Designing an antibody Fv against Arabidopsis MKP1

The starting design is an antibody Fv that the modelling cannot place with confidence on its target, the protein-tyrosine-phosphatase MKP1 of Arabidopsis thaliana. All structures and binding effects described here are inferred by computation, not observed in experiments.

Starting design: VH: EVQLVESGGGLVQPGRSLRLSCTASGFTFSRAWMDWVRQAPGKGLEWVAEIRSSKDEYTTYYAESVKGRFTISRDDSKSIVYLQMNSLRTEDTALYYCARLFYGEWYMDVWGKGTTVTVSS VL: DIQMTQSPSSVSASVGDRVTITCRASQSVSSYLNWYQQKPGKAPKLLIYYASNLQSGVPSRFSGSGSGTDFTLTISSLQPEDFASYFCQQGYSTPLTFGGGTKVEME

Target, possibly a single domain of the protein: ECSKVADHIYVGGDAVAKDKSILKNNGITHILNCVGFICPEYFKSDFCYRSLWLQDSPSEDITSILYDVFDYFEDVREQSGRIFVHCCQGVSRSTSLVIAYLMWREGQSFDDAFQYVKSARGIADPNMGFACQLLQCQKRVHA

A model of the two together, with the target as the first chain:
Amino acid sequence: ECSKVADHIYVGGDAVAKDKSILKNNGITHILNCVGFICPEYFKSDFCYRSLWLQDSPSEDITSILYDVFDYFEDVREQSGRIFVHCCQGVSRSTSLVIAYLMWREGQSFDDAFQYVKSARGIADPNMGFACQLLQCQKRVHA
Amino acid sequence: EVQLVESGGGLVQPGRSLRLSCTASGFTFSRAWMDWVRQAPGKGLEWVAEIRSSKDEYTTYYAESVKGRFTISRDDSKSIVYLQMNSLRTEDTALYYCARLFYGEWYMDVWGKGTTVTVSS
Amino acid sequence: DIQMTQSPSSVSASVGDRVTITCRASQSVSSYLNWYQQKPGKAPKLLIYYASNLQSGVPSRFSGSGSGTDFTLTISSLQPEDFASYFCQQGYSTPLTFGGGTKVEME
């Protein structure tokens, strides 16, 4: 299932990531693959890929990469592109990055950004470590 | 005014090499994806190669018919894209166009006038 | 690779005629289908992108339609400057591929 979670941001799992027709029909131009060691870049020549290597573990540090991810989301937005952000199931890793972006870009609290993403993608469920990290960095990303 | 100007074509024998150049002006070259497309005499158009921007790490792609023989490259400081053509064959005979690709809908909105490559013994 | 088949390969027409050119893809290309005009001795010129969007500066007598595998370029009232060859191109999958072309010539 491919969910539109912001004007230029779509989220899904591996099943969508390997389905070119779903990606093309949603006008996807860029793909952020959160699980590069698990999922390959299925259509290298047909999209712009960036890969990250995130584990779905409470101990995984996502805060160190947030500003690089924000820059990438902004680069895509400025080019009028559409970015598909995925992990294996589109539940924790990919949704956590989008939540963080909405906190930064729109000035939303973690709770408000999470509810916004969850309203668009009902299975969104960041692991407890990611949720804690985003709550702890909320003041920093709002600065 | 957006322009692309190709050069470097000519008559060469099979097995030899040529380097084509395409000079760009009137747009932000460093952000553009650039393609080569060829047209054999009396024939249709064939996509040959593509080089993406610095933000895409200058990734390159090639048609199967030229892979391993042709190399596309660019020099953003000079606004030039190159096509190095090695081990040329008679079937490479064509008018070679440089084009700017718009990645959103994958169309070529700016074309040069082309440079002719003739490969014959 | 996605093969693009154009028909007809040529058409003889008079000024004022309605001309229709078709393009068929070997598999669905969604709406990623572009049309180009090429006059003798000149480079191709983009007419239509994403099946039906008219490129800036292209006269409104040109229109495109279709999706999936079957696409049509229509010239509603042929003008003298429209005698040219026309090519479709799919942008769905690399390698980008073109149709064989349709030559529109004076009757």

Binder residues are labelled VH or VL and numbered sequentially along each chain, without an antibody numbering scheme. Each candidate is made from the template, the best design so far, and is compared with it.

Candidate 1. VH W33→F + VH D56→I + VL S93→I shrinks an aromatic ring in CDR-H1 and replaces polar residues in CDR-H2 and CDR-L3 with hydrophobic ones. With no reliable starting pose, the old residues have no assignable contacts. The combination is computed to be unfavorable, and the starting design remains the template. The new pose is also uncertain, so it offers no structural explanation.

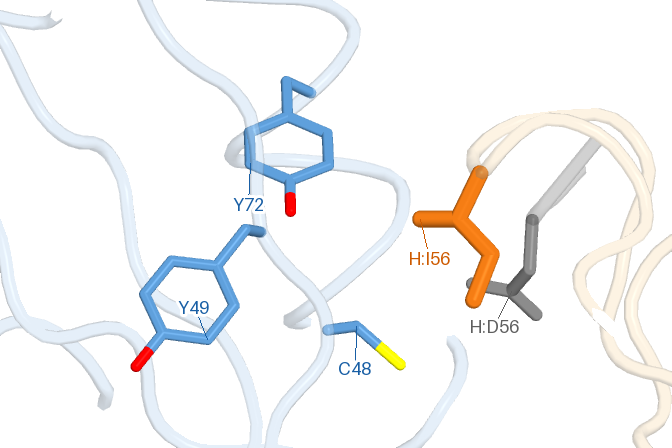
VH D56→I is shown with target C48, Y49 and Y72, with the old side chain in gray, the new one in orange and the target residues in blue. Only one of the repeated predictions is pictured each time, with dashes for its possible hydrogen bonds; the text goes by what most predictions agree on, which may be fewer bonds.

Candidate 2. VH D56→T + VH Y103→N + VL Y92→E removes a negative charge from CDR-H2 and trades tyrosines in CDR-H3 and CDR-L3 for smaller polar side chains. Again, the old partners are unknown. This set is also computed to be unfavorable and is dropped. The binder still finds no settled position. Losing the aromatic rings may remove useful packing surface, but there are no dependable contacts to confirm it.

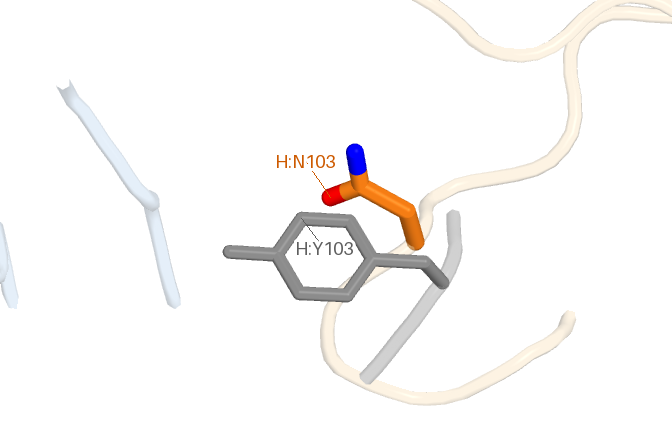
VH Y103→N is shown with the old binder superimposed on the new pose and no target residue close enough to draw.

Candidate 3. VH E57→S + VH T59→A + VH G104→N trims two CDR-H2 side chains and puts an amide in place of a CDR-H3 glycine. None of the old residues has a defined partner. The result is computed to be strongly favorable, and all three edits enter the template. A pose now emerges in which VH N104 rests against target T29 and hydrogen-bonds to the backbone of target S80, both in loops. VH S57 and A59 make no lasting contact. Asparagine is the likeliest contributor, since its amide suits exposed backbone and it leaves a loop less flexible than glycine does, but this candidate cannot separate the edits.

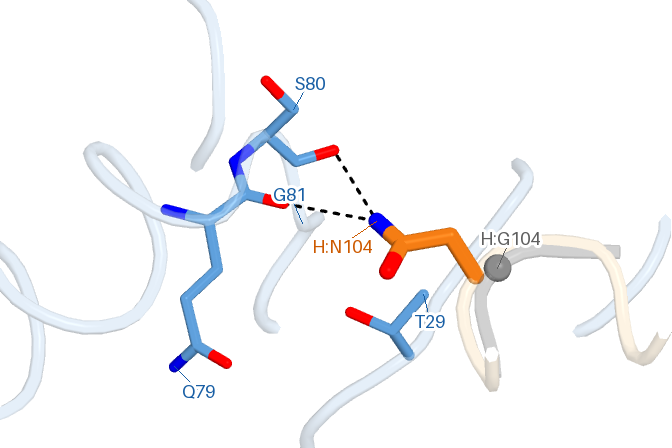
VH G104→N is shown with target T29, Q79, S80 and G81.

Candidate 4. VH D56→E + VH L101→Y lengthens an acidic side chain in CDR-H2 and adds a ring to CDR-H3. Neither old residue touches the target consistently. The pair is computed to be unfavorable, so the template stands. VH E56 reaches target C48, on a strand, while VH Y101 finds no partner. VH W106 moves from target D46 to K24 and T29, VL Y92 leaves target K20, and the VL G91 backbone gains a hydrogen bond to target K24. The bulky tyrosine may rearrange CDR-H3, disturbing the interface indirectly.

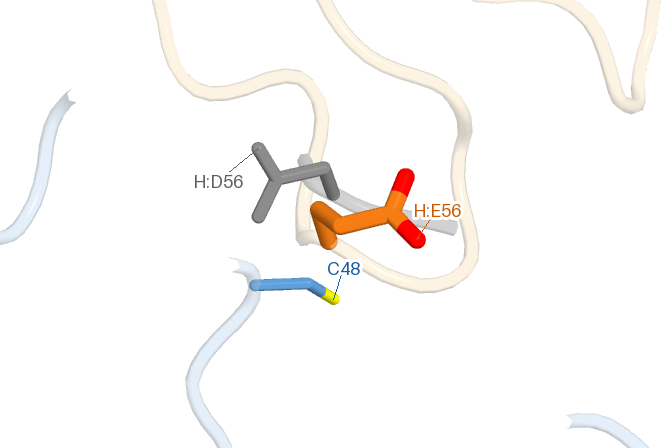
VH D56→E is shown with target C48.

Candidate 5. VH A32→S + VH S54→K + VH A59→Y adds a hydroxyl to CDR-H1 and a positive charge and a ring to CDR-H2, all at positions without regular target contact. The effect is computed to be about neutral, and the edits are not kept. Of the new residues, only VH Y59 meets the target, lying against K44. VH Y103 and VL Y92 gain hydrogen bonds to the backbones of target Q79 and S21, respectively, while packing is lost between VH R52 and target S45 and between VH N104 and target T29. The gains and losses plausibly cancel.

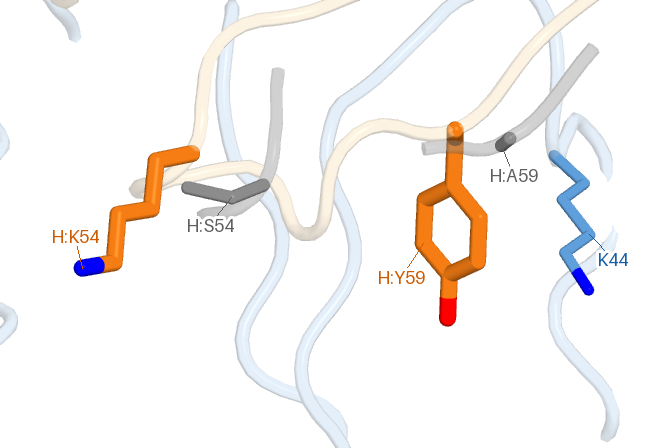
VH A59→Y and VH S54→K are shown with target K44.

Candidate 6. VH A32→S + VH S53→N + VH N104→G alters two residues that lack steady partners and removes the side chain that meets target T29 and S80. The candidate is computed to be unfavorable and is set aside. VH G104 only grazes target T29 and loses the bond to S80. VH W33 also leaves target C48 and VH R52 stops packing against target S45, although VH Y103 gains a bond to the target Q79 backbone. Together with candidate 3, this suggests that a side chain at VH 104 matters, though other edits accompany it both times.

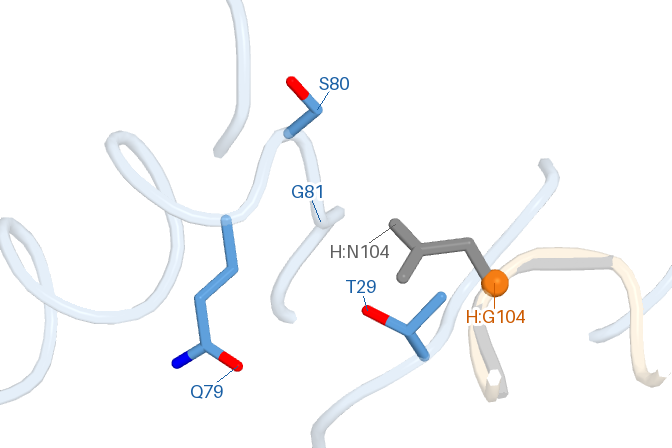
VH N104→G is shown with target T29, Q79, S80 and G81.

Candidate 7. VH A32→S + VH S53→N + VH E105→D repeats the first two edits, keeps VH N104 and shortens its acidic neighbor. None of the replaced residues holds a target contact. This combination is computed to be unfavorable too, leaving the template unchanged. The new residues also lack partners, and nothing shifts elsewhere, so the contacts do not explain the loss.

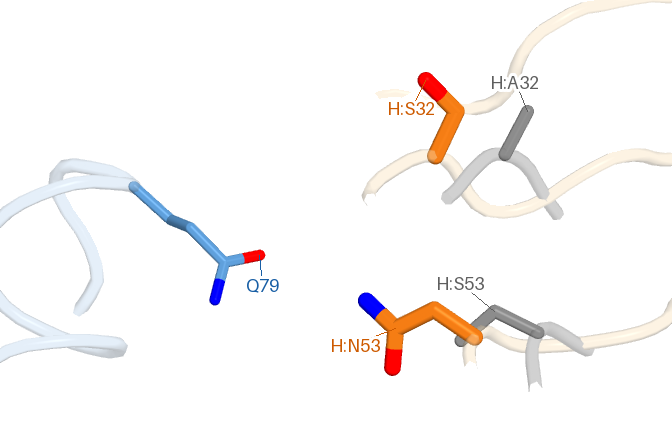
VH S53→N and VH A32→S are shown with target Q79.

Candidate 8. VH R31→G + VH D56→E + VH A59→Y removes a long, positive side chain from CDR-H1 and revisits two CDR-H2 edits. The old residues have no persistent contacts. Together the edits are computed to be favorable, and this becomes the template. VH E56 and VH Y103 now both lie against target C48, while VH R52 gives up its packing against target S45. VH G31 and Y59 have no steady partner. Glutamate's extra methylene may provide the reach to help cover target C48. However, the same edit appears in the unfavorable candidate 4, so its context matters, and removing the arginine may also contribute.

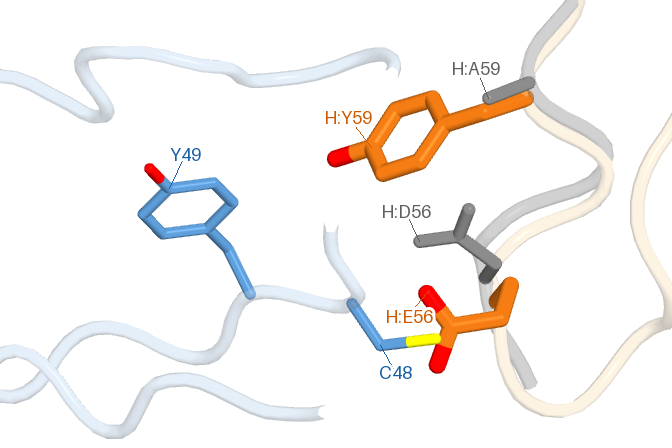
VH D56→E and VH A59→Y are shown with target C48 and Y49.

Candidate 9. VH R52→Y + VL G91→E replaces a CDR-H2 arginine that hydrogen-bonds to the backbone of target K44, S45 and F47, along with a CDR-L3 glycine that just brushes target K24. The change is computed to be strongly unfavorable and is discarded. The binder no longer has a trustworthy pose. Arginine can donate hydrogen bonds to several carbonyls where a helix gives way to a loop, and a tyrosine hydroxyl probably cannot replace that network. A glutamate where there was no side chain could also crowd CDR-L3, so either edit may be responsible.

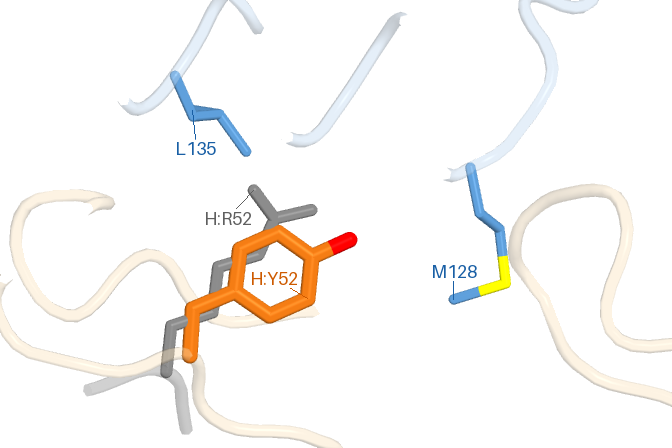
VH R52→Y is shown with target M128 and L135, with the old binder superimposed on the new pose.

Candidate 10. VH A32→S + VH S53→N + VH E56→Y changes two residues with no steady contacts and swaps the glutamate beside target C48 for a ring. The outcome is computed to be strongly unfavorable, and the template is retained. Once more, the pose becomes uncertain. Tyrosine may be too bulky here, or the negative charge may matter. Every candidate that removes the acid at VH 56 fares worse, though none does so as its only edit.

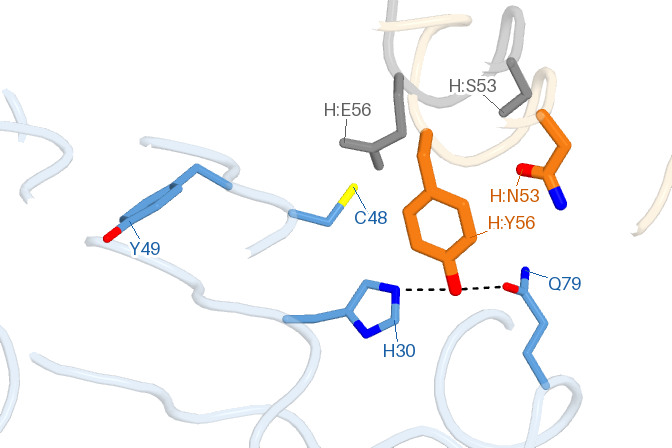
VH E56→Y and VH S53→N are shown with target H30, C48, Y49 and Q79.

Candidate 11. VH A32→S + VH S53→N + VH S54→K puts larger polar side chains at three positions in CDR-H1 and CDR-H2 that do not regularly touch the target. This set is computed to be slightly favorable and is carried forward. The new residues make no lasting contacts either, but VH Y59 now settles against target K44. A small adjustment of CDR-H2 could account for the modest gain.

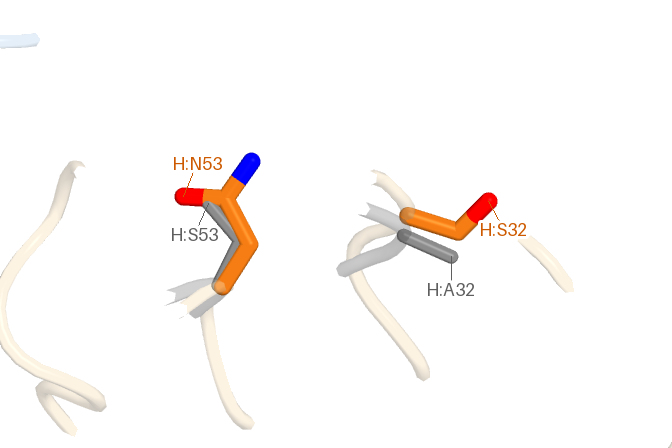
VH A32→S and VH S53→N are shown, with no target residue near enough to draw.

Candidate 12. VH K54→S + VH E105→Y restores a CDR-H2 serine and replaces a CDR-H3 acid with a ring. Neither old residue has a stable target partner. The pair is computed to be strongly unfavorable and is not adopted. The new residues also lack partners, but VH Y103 slides from target C48 to T29 and Q79. VH R52 loses its bond to the target K44 backbone, while VL Y32 gains one to that of target K24. The new tyrosine may reshape CDR-H3. Alternatively, VH S32 and N53 may be tolerated only alongside VH K54, since candidates 6, 7 and 10 also pair them with VH S54 and fare worse.

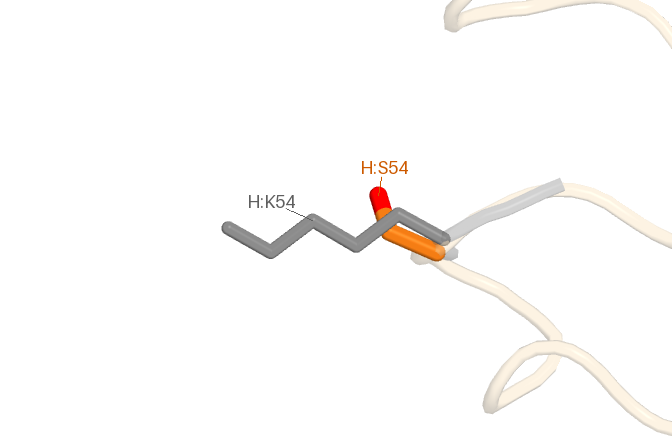
VH K54→S is shown, with no target residue near enough to draw.

Candidate 13. VH N104→H + VL Y50→W replaces the asparagine that touches target T29 and, in this template, bonds to the backbone of target Q79 and S80. It also enlarges a CDR-L2 ring that has no steady contact. The result is computed to be roughly neutral, so the template stays. VH H104 lies against target T29 and S80 and keeps the bond to Q79, while VL W50 only skims target K24. Histidine seems able to do much of asparagine's job. The bond from VH R52 to target K44 disappears here too, so that loss alone is unlikely to explain candidate 12.

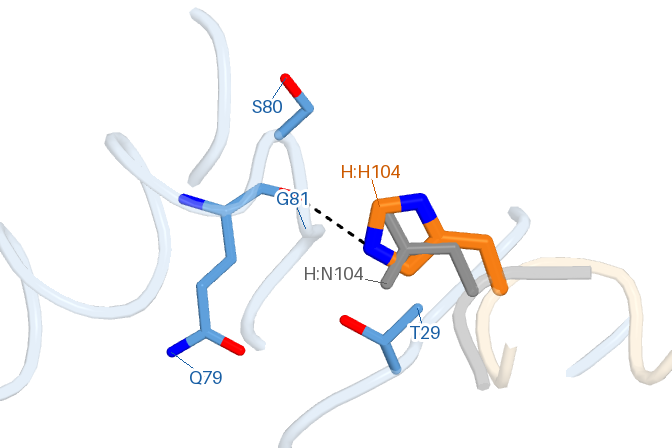
VH N104→H is shown with target T29, Q79, S80 and G81.

Candidate 14. VH W106→N + VL S30→L removes a CDR-H3 ring that rests on target D46 and enlarges a CDR-L1 serine that lightly touches target K24 and N25. The exchange is computed to be unfavorable and is not kept. VL L30 packs against both of those helix residues, and VL Y32 bonds to the target K24 backbone, but VH N106 has no partner. VH Y59 and Y103 lose their packing against target K44 and C48, respectively, and VH N104 loses its bond to target Q79. The added VL contacts apparently cannot offset a loosened VH interface.

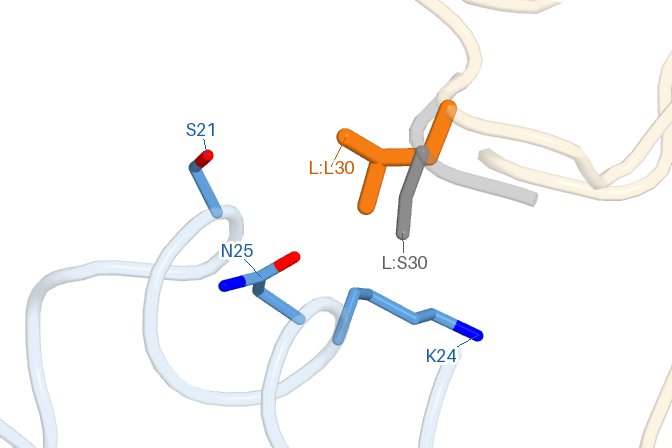
VL S30→L is shown with target S21, K24 and N25.

The best design overall is candidate 11, which differs from the start by VH R31→G + A32→S + S53→N + S54→K + D56→E + E57→S + T59→Y + G104→N, with VL unchanged. It is computed to be strongly favorable relative to the starting design, although confidence in its predicted interface is only moderate.

Final design: VH: EVQLVESGGGLVQPGRSLRLSCTASGFTFSGSWMDWVRQAPGKGLEWVAEIRNKKESYYTYYAESVKGRFTISRDDSKSIVYLQMNSLRTEDTALYYCARLFYNEWYMDVWGKGTTVTVSS VL: DIQMTQSPSSVSASVGDRVTITCRASQSVSSYLNWYQQKPGKAPKLLIYYASNLQSGVPSRFSGSGSGTDFTLTISSLQPEDFASYFCQQGYSTPLTFGGGTKVEME

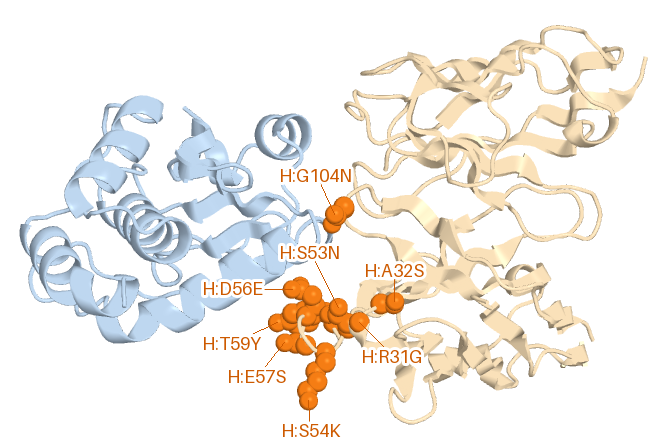
The whole final complex is shown with the target in pale blue, the binder in pale orange and the side chains that differ from the start as orange spheres.

On this face of MKP1, the predictions favor hydrogen bonds to exposed backbone, surrounded by aromatic packing. That means arginine at VH 52 for target K44, S45 and F47, and asparagine or perhaps histidine at VH 104 for target T29, Q79 and S80. Target C48 is covered by the rings of VH W33 and Y103 and by a glutamate at VH 56. VH Y59, Y61 and W106 lie against target K44, S45 and D46, respectively, and VH K55 forms a salt bridge with target D75. VL Y32 and Y92 pack against target K24, while the small polar VL S93 and T94 hydrogen-bond to target K20 and D46.

The predictions argue against glycine at VH 104, removing the acid at VH 56, giving up VH R52 or W106, and adding tyrosine at VH 101 or 105. They also favor keeping VH K54 whenever VH S32 and N53 are present together. Because every candidate combines edits, each of these preferences remains an inference about predicted binding.